# Building a nanobody interface against a bacterial methyltransferase

## The starting design and how it sat

The target was a class I SAM-dependent methyltransferase from Bacillaceae, a member of an enzyme family that transfers methyl groups from S-adenosylmethionine; the chain shown may be one domain of it.

Target sequence: MNEFDALFSNAILHWVKEADEALHCIYRSLKQGGRFVAEFGGKGNVQLITSEIINQLKSLNANYKEENFPWYFPSICEYSSLMDKSRFRVTFAQHFDRPTALEGENGLRNWITMFAGNMFRNIDEDIQEAAIRNAENNLKEVLYSNGSWTADYKRIRVVGIKE

The binder was a nanobody, a single antibody domain that meets its target mainly through three loops, CDR1 to CDR3. Its residues are numbered sequentially along the chain shown, not by an antibody scheme.

Starting nanobody: QVQLVESGGGLVQAGGSLRLSCAASGYTDSIGVMGWFRQAPGKEREGVAAMNLFYGNTLYADSVKGRFTISRDKGKNTVYLQMDSLKPEDTATYYCAASDAGFLSLRYDQWGQGTQVTVSS

Computed backbone of the complex, before any changes:
């Protein structure tokens, strides 16, 4: 088994829903005393956008399935507890806001299509379009200003030591 | 650091087809979106197609919908742009670009050097 003094993960772990299995693999890849460092989407990440999509799908009687939510966005408490259970000593945890502009008039629509598309799995295309249009209309007051959309990003950063 | 290398450009007659390839190498673990852009002389660079590498979702510019297809080779960090029914206005330098998955954004921070596509009438 290859072993490392440190492992750095940026922007990947929120795509990995089996977080305990991922941490187990990370643990096995590190030398005793090795350091795990990660930054990824945390609790509340893009919640204004994703909650509105879910609300629109439900109001349109679409068959939205929670398993089609693409991401794992943990709180500090959730992820630190999982790290501790996975035999890491958590030495740093931070949760912070990072609102970020989405380019162009279609910025939100393009974002939804590119990143949240799995939420529309097995949903009729006409219903998908209605949900996206309604979400744009409802979010415009809070996320759109001066010709630009803003995504409500939130990040988590952690450091753990293999004991 | 990620390095992107395009290939497959060339000269083709109107109505013809070309297939572009973009191979990513280096530290590729954080790539979440790969896309194709193009720039004709004297014009601004424009987006052509993009793909989410986790779920396969795609975006296309209106001008290429139905004619161009972005795809990927599973198990490899390579994306392709199949260009069918080519028109003289598709003449441009085509660039591959990559975006970091963690930002969930279409802001591309890694770019290839480009490959020339010339479509003659």

In the starting model, CDR3 did much of the work. Binder Leu104 sat among the target's Trp15, Trp71, Trp111, Phe115 and Tyr153, and its backbone hydrogen-bonded to Trp111 and Tyr153. Leu106 packed against target Asn110, Met114 and Phe115, Phe103 lay against Arg98, and the backbone of Gly102 paired with that of Ala11. CDR2 covered the neighboring surface: Asn52 hydrogen-bonded to the backbone of target Met114, Phe54 and Tyr55 leaned on Trp15, and Leu59 packed on Asn110, Thr113 and Met114. From CDR1, Val33 touched Met114 and Phe115. The site was thus largely greasy and aromatic, with polar groups at its edges.

All structures and binding outcomes here were computed from predicted interfaces; none has been measured. Each design below was compared with the incumbent, the best design so far, and replaced it only if it was predicted to do better.

## p.Tyr55Thr/p.Phe103Trp

This design changed one residue in CDR2 and one in CDR3. Tyr55 had packed on the target's Trp15, Pro70 and Asn118, and its side chain had hydrogen-bonded to the backbone of Pro70. Phe103 had packed on Arg98, with a backbone hydrogen bond to Tyr153.

The predicted effect was positive, and the design became the incumbent. Thr55 made only slight contact with Trp15 and Met114, while Trp103 packed among target Asn10, Ala11, His14, Glu39, Phe40 and Arg155. The larger aromatic side chain may have helped by reaching more of the target, but the two mutations were not tested apart.

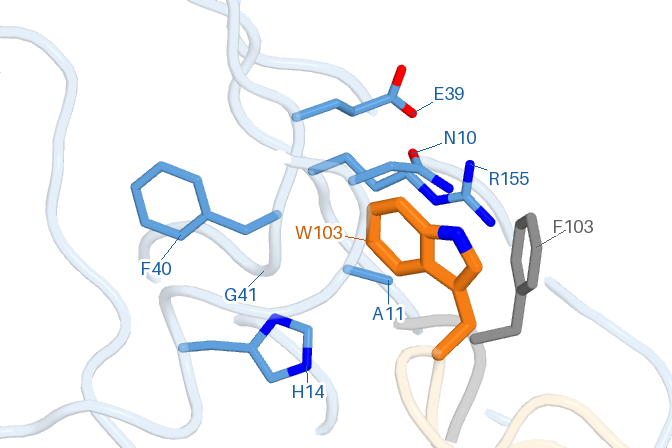
Close-up of p.Phe103Trp, with the old side chain in gray, the new one in orange and target residues including His14, Glu39, Phe40 and Arg155 in blue. In every panel, a dashed line is a polar contact in that particular model; the text follows the consensus of the predictions, so the two can differ.

## p.Leu106Tyr

Leu106, near the end of CDR3, packed on the target's Asn110, Met114 and Phe115. This mutation replaced a compact, greasy side chain with a larger aromatic one carrying a hydroxyl group.

A negative predicted effect left the incumbent in place. The model did not settle on a reliable placement, so there were no new contacts to read. Tyrosine's extra bulk and polarity may have suited this greasy spot poorly.

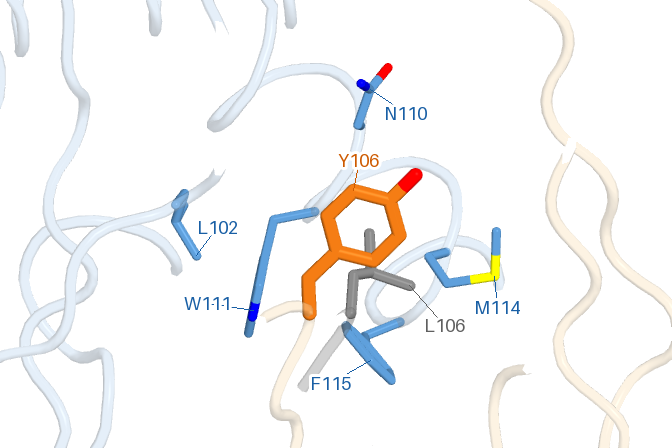
Close-up of p.Leu106Tyr beside target Asn110, Met114 and Phe115.

## p.Trp103Phe/p.Ser105Pro

Here the CDR3 tryptophan was returned to phenylalanine, and a nearby serine became proline. Trp103 had packed on target Asn10, Ala11, His14, Glu39, Phe40 and Arg155; Ser105 had only grazed Phe115 and Tyr153.

The predicted effect was strongly negative, so the incumbent stayed. No trustworthy arrangement emerged for the altered loop. Phenylalanine is smaller than tryptophan and may have filled the site less well, though proline could equally have been responsible.

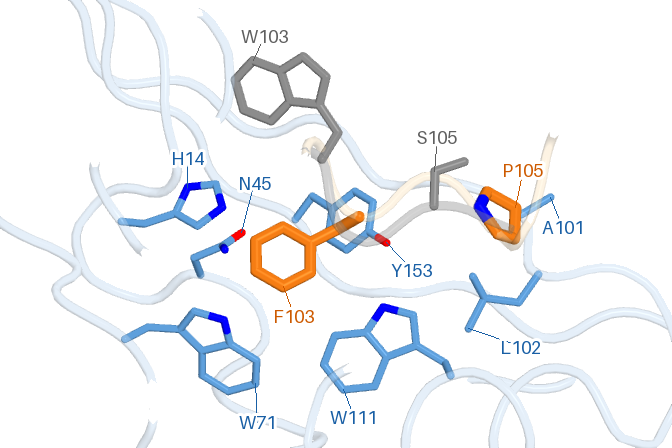
Close-up of p.Trp103Phe/p.Ser105Pro, with target His14, Trp71, Trp111 and Tyr153 among the residues drawn.

## p.Leu104Ser

Leu104 occupied the aromatic cluster formed by target Trp15, Trp71, Trp111 and Phe115, while its backbone hydrogen-bonded to Trp111 and Tyr153. Serine is much smaller and is polar.

For this single mutation the predicted effect was negative, and the incumbent was retained. The modelled binding position was too uncertain to supply new contacts. A likely reason is that serine offered too little greasy surface to the aromatic rings around it.

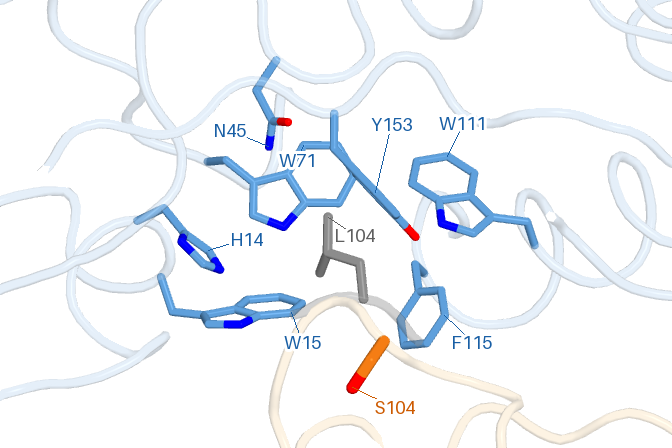
Close-up of p.Leu104Ser, the variant laid onto the earlier design's pose, with target Trp15, Trp71, Trp111 and Phe115.

## p.Gly102Tyr/p.Leu104Tyr

This design placed two tyrosines in CDR3, on either side of Trp103. In the incumbent, the backbone of Gly102 hydrogen-bonded to target His14 and Trp15, and Leu104 packed into the cluster of Trp15, Trp71, Trp111 and Phe115, with backbone hydrogen bonds to Trp111 and Tyr153.

The incumbent held its place, because the predicted effect was strongly negative. The modelling gave no dependable pose for either tyrosine. Two bulky side chains may have been too much for a closely packed stretch, but the design cannot show which one mattered more.

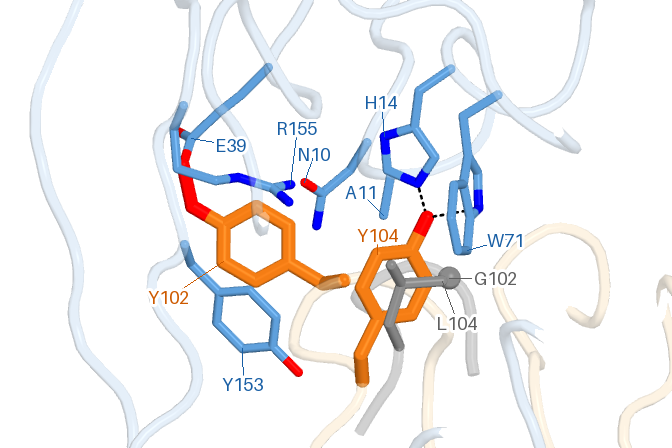
Close-up of p.Gly102Tyr/p.Leu104Tyr near target His14, Glu39, Trp71 and Tyr153.

## p.Leu59His/p.Leu106Ser

Two leucines facing the same part of the target were replaced with polar residues. Leu59 in CDR2 had packed on Asn110, Thr113 and Met114; Leu106 in CDR3 had packed on Asn110, Met114 and Phe115.

Strongly negative was the predicted effect, and the incumbent carried on. Again, the new side chains could not be placed with confidence. Losing greasy surface at both positions is a plausible cause, with the shares of the two mutations unresolved.

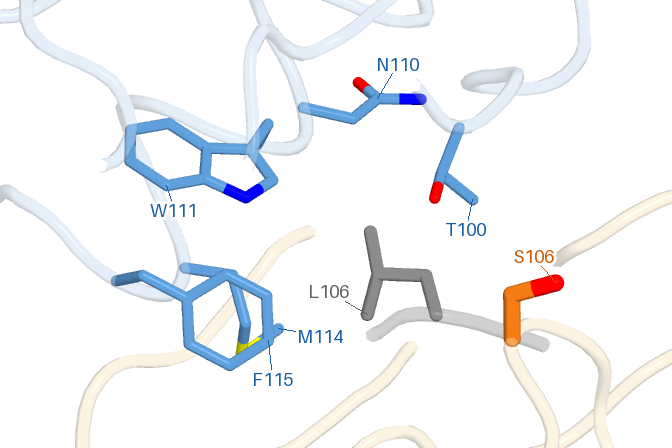
Close-up of p.Leu106Ser, the variant laid onto the earlier design's pose, with target Asn110, Met114 and Phe115.

## p.Asn57Met

Asn57, in CDR2, lay at the margin of the interface, making only light contact with the target's Thr113, Met114 and Gly117. Methionine is longer and greasy rather than polar.

The predicted effect was neutral, so the incumbent was kept. Met57 lightly touched the same three target residues. With so little contact before or after, the position probably had little influence in this setting.

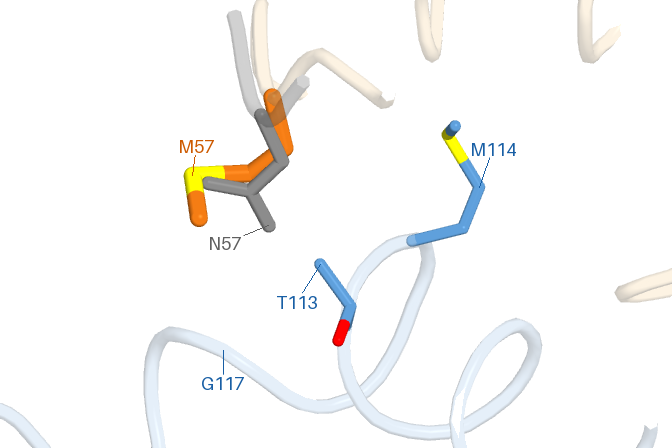
Close-up of p.Asn57Met beside target Thr113, Met114 and Gly117.

## p.Ala50Val/p.Leu106Ile

Both mutations kept greasy side chains. Ala50, in CDR2, had just brushed target Met114, while Leu106 packed on Asn110, Met114 and Phe115. Valine is slightly larger than alanine; isoleucine has the same number of carbons as leucine but branches differently.

This pair had a negative predicted effect and did not displace the incumbent. Val50 now packed on Met114, and Ile106 touched the same three residues as leucine had. The listed contacts therefore do not explain the result, nor do they show which mutation was responsible.

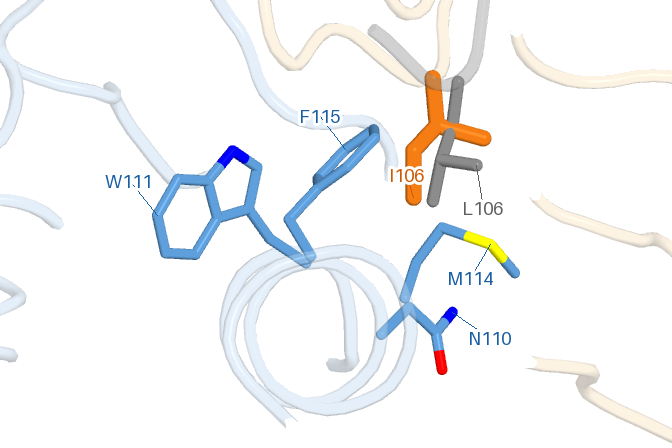
Close-up of p.Leu106Ile with target Asn110, Trp111, Met114 and Phe115.

## p.Leu59Ile/p.Ser105Tyr

This design again combined CDR2 with CDR3. Leu59 had packed on target Asn110, Thr113 and Met114, and Ser105 had made slight contact with Phe115 and Tyr153.

The predicted effect was strongly positive, and the design became the new incumbent. Ile59 kept the same three neighbors, whereas Tyr105 packed on target Thr100, Leu102 and Tyr153. Nearby, Ala101 gained packing on Phe115, while Val33 lost its contact with Phe115 and Leu106 lost its contact with Asn110. Tyrosine's larger aromatic surface may have helped, but isoleucine's share was not isolated.

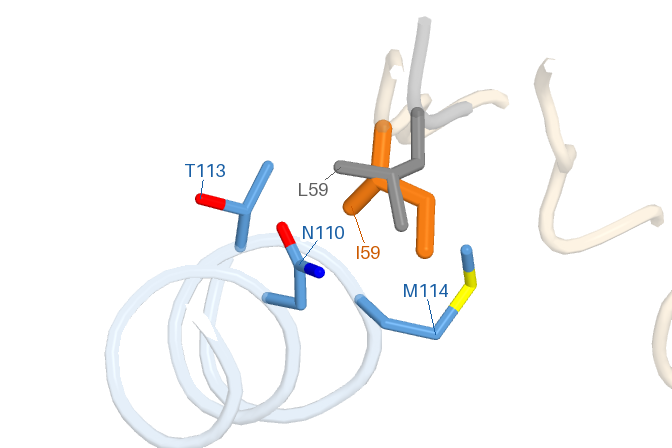
Close-up of p.Leu59Ile against target Asn110, Thr113 and Met114.

## p.Met51Ile/p.Ala101Gly

Met51, in CDR2, lightly touched target Met114. Ala101, at the front of the CDR3 contact stretch, packed on Phe115. The first mutation exchanged one greasy side chain for another; the second removed a methyl group.

A strongly negative predicted effect meant that the incumbent remained. Ile51 still only touched Met114, and Gly101 made faint contact with Trp15 and Phe115. Other contacts appeared: Val33 packed on Phe115, Leu106 on Asn110, and Tyr105 hydrogen-bonded to Arg155. These gains did not rescue the prediction. Glycine's missing side chain may have weakened the packing at 101, although the pair was not separated.

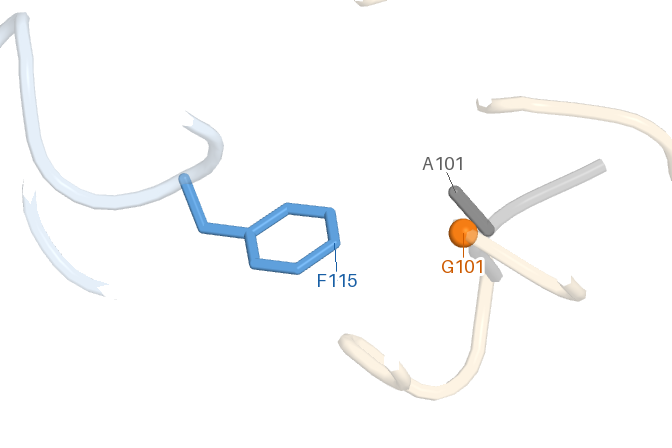
Close-up of p.Ala101Gly next to target Phe115.

## p.Leu104His

Leu104 still packed on the target's Trp15, Trp71, Trp111 and Phe115, and its backbone still hydrogen-bonded to Trp111 and Tyr153. Histidine has a ring, but a polar one.

The incumbent was not replaced: the predicted effect was strongly negative. No binding arrangement was clear enough to interpret. Histidine's polarity was probably a poor match for the greasy surroundings.

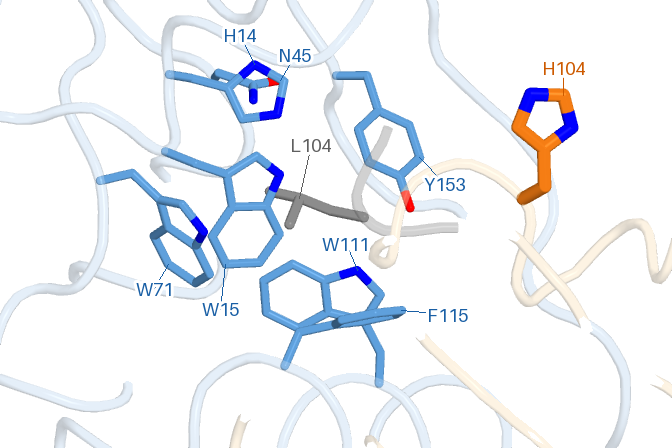
Close-up of p.Leu104His, the variant laid onto the earlier design's pose, with target Trp15, Trp71, Trp111 and Phe115.

## p.Leu106Ser

Serine at 106 was now tried alone, in the incumbent carrying Ile59 and Tyr105. There, Leu106 packed on target Met114 and Phe115.

On its own, this mutation had a strongly negative predicted effect, and the incumbent stood. Its contacts could not be assigned reliably. Serine's small, polar side chain likely gave up greasy packing that leucine had supplied.

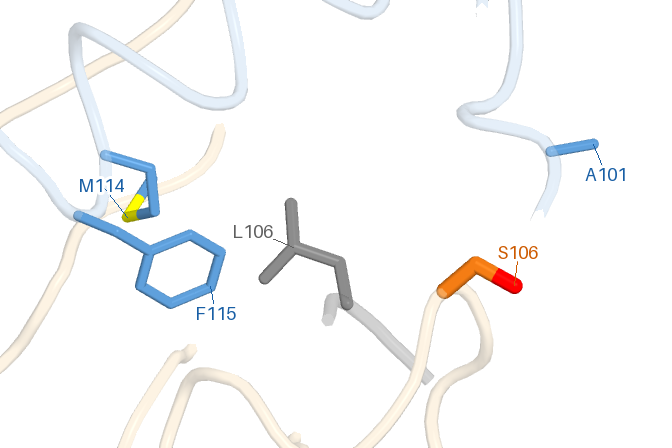
Close-up of p.Leu106Ser, the variant laid onto the earlier design's pose, with target Ala101, Met114 and Phe115.

## p.Leu104Met

Methionine was a gentler change at 104, being greasy like leucine but longer and more flexible. The leucine it replaced packed on target Trp15, Trp71, Trp111 and Phe115, with backbone hydrogen bonds to Trp111 and Tyr153.

The predicted effect was negative, leaving the incumbent unchanged. Yet Met104 kept all those contacts and added packing on His14, Phe73 and Tyr153. The contacts do not explain the outcome; they show only that touching more residues need not improve a prediction.

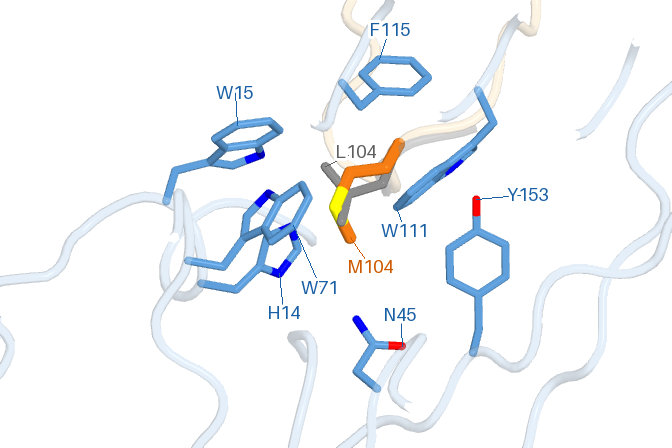
Close-up of p.Leu104Met among target Trp15, Trp71, Trp111, Phe115 and Tyr153.

## p.Tyr105His/p.Leu106Phe

Neighboring CDR3 residues changed together. Tyr105 had packed on target Thr100, Leu102 and Tyr153, and Leu106 on Met114 and Phe115.

This combination was predicted to have a strongly negative effect, so the incumbent stayed. His105 made only slight contact with Phe115 and Tyr153. Phe106 packed on Asn110, Met114 and Phe115, and Val33 gained contact with Phe115. The smaller, more polar histidine may have cost useful packing, but phenylalanine's part remains unknown.

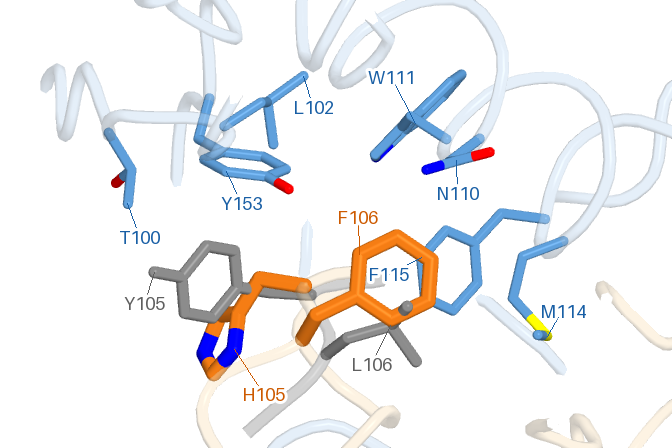
Close-up of p.Tyr105His/p.Leu106Phe with target Thr100, Leu102, Met114, Phe115 and Tyr153.

## p.Asn57Tyr/p.Ile59Tyr

Two CDR2 residues became tyrosine. In this incumbent, the side chain of Asn57 hydrogen-bonded to the backbone of target Thr113, and Ile59 packed on Asn110, Thr113 and Met114.

The predicted effect was negative, and the incumbent survived. Tyr57 packed on Gly117, while Tyr59 kept only Thr113. Elsewhere, Phe54 gained packing on Trp15 and Leu104 on His14, but Asn52 lost its packing on Met114. Tyrosine's bulk may have disturbed the close fit of CDR2, with neither mutation singled out.

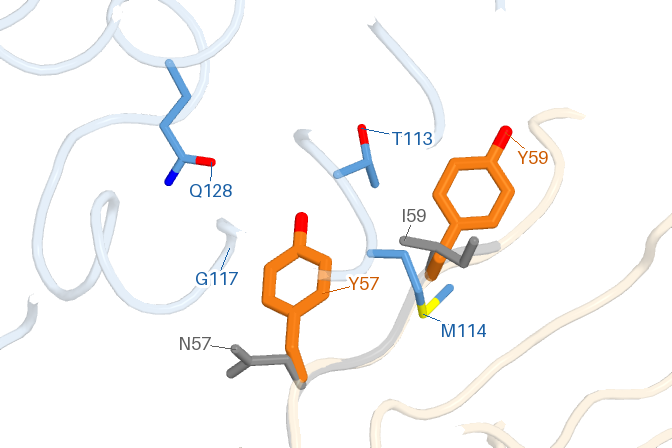
Close-up of p.Asn57Tyr/p.Ile59Tyr, the old binder laid onto the new pose, with target Thr113, Met114 and Gly117.

## p.Ala101Met

Ala101 packed on target Phe115 through its single methyl group. Methionine extended that greasy side chain considerably.

The predicted effect was positive, and this design took over as the incumbent. Met101 packed on both Trp15 and Phe115. Since this was the only mutation, the gain belongs to it, and the added greasy surface is a likely reason.

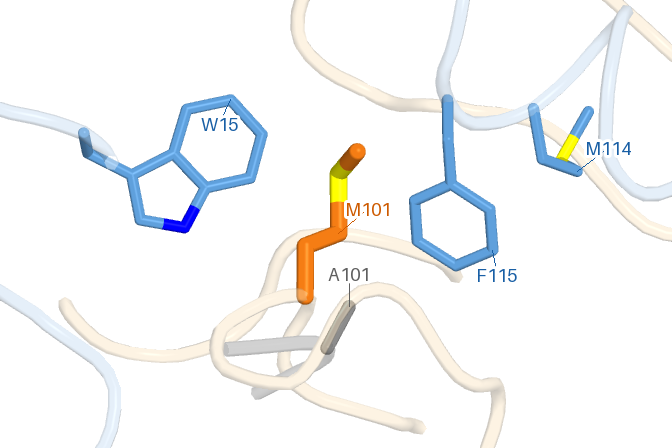
Close-up of p.Ala101Met with target Trp15, Met114 and Phe115.

## The final design

The last incumbent was the best design overall, with a predicted effect that was strongly positive relative to the starting nanobody. It carried Thr55, Ile59, Met101, Trp103 and Tyr105.

Final nanobody: QVQLVESGGGLVQAGGSLRLSCAASGYTDSIGVMGWFRQAPGKEREGVAAMNLFTGNTIYADSVKGRFTISRDKGKNTVYLQMDSLKPEDTATYYCAASDMGWLYLRYDQWGQGTQVTVSS

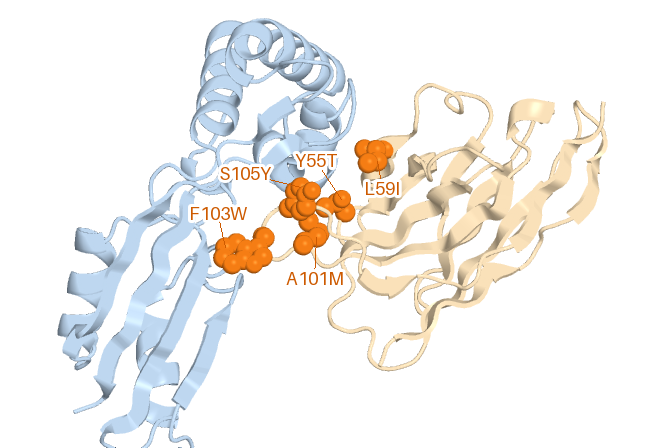
The whole final complex, with the target in pale blue, the binder in pale orange and the side chains that differ from the start as orange spheres.

## What this target wants from a binder

The predictions favor a CDR3 that fills the target's aromatic surface with well-matched greasy side chains. Leucine at 104 is the clearest case: serine, histidine and methionine each did worse alone, so neither greasiness nor extra contact is enough. Leucine is also favored at 106, where tyrosine and serine failed to improve matters alone, and isoleucine and phenylalanine did so in pairs.

At 101, the predictions favor methionine, which reaches Trp15 and Phe115; glycine is best avoided, though it was tested only alongside another mutation. Large aromatic residues look suitable at 103 and 105: tryptophan beside His14, Phe40 and Arg155, and tyrosine beside Thr100, Leu102 and Tyr153. Both arrived in pairs, so their separate value is less certain. Gly102 is worth keeping for its backbone hydrogen bonds, but its replacement was never tested alone.

In CDR2, a compact greasy residue at 59 suits Asn110, Thr113 and Met114, while histidine and tyrosine fared poorly there in combinations. Position 57 tolerated methionine in an earlier incumbent, so its asparagine seems less critical. Asn52 and Val33 also touch Met114 in the final model, but neither was varied, and their importance remains open. Overall, the predictions favor preserving the fit around Leu104 and Leu106, adding greasy or aromatic surface beside it, and avoiding small or polar replacements at that core.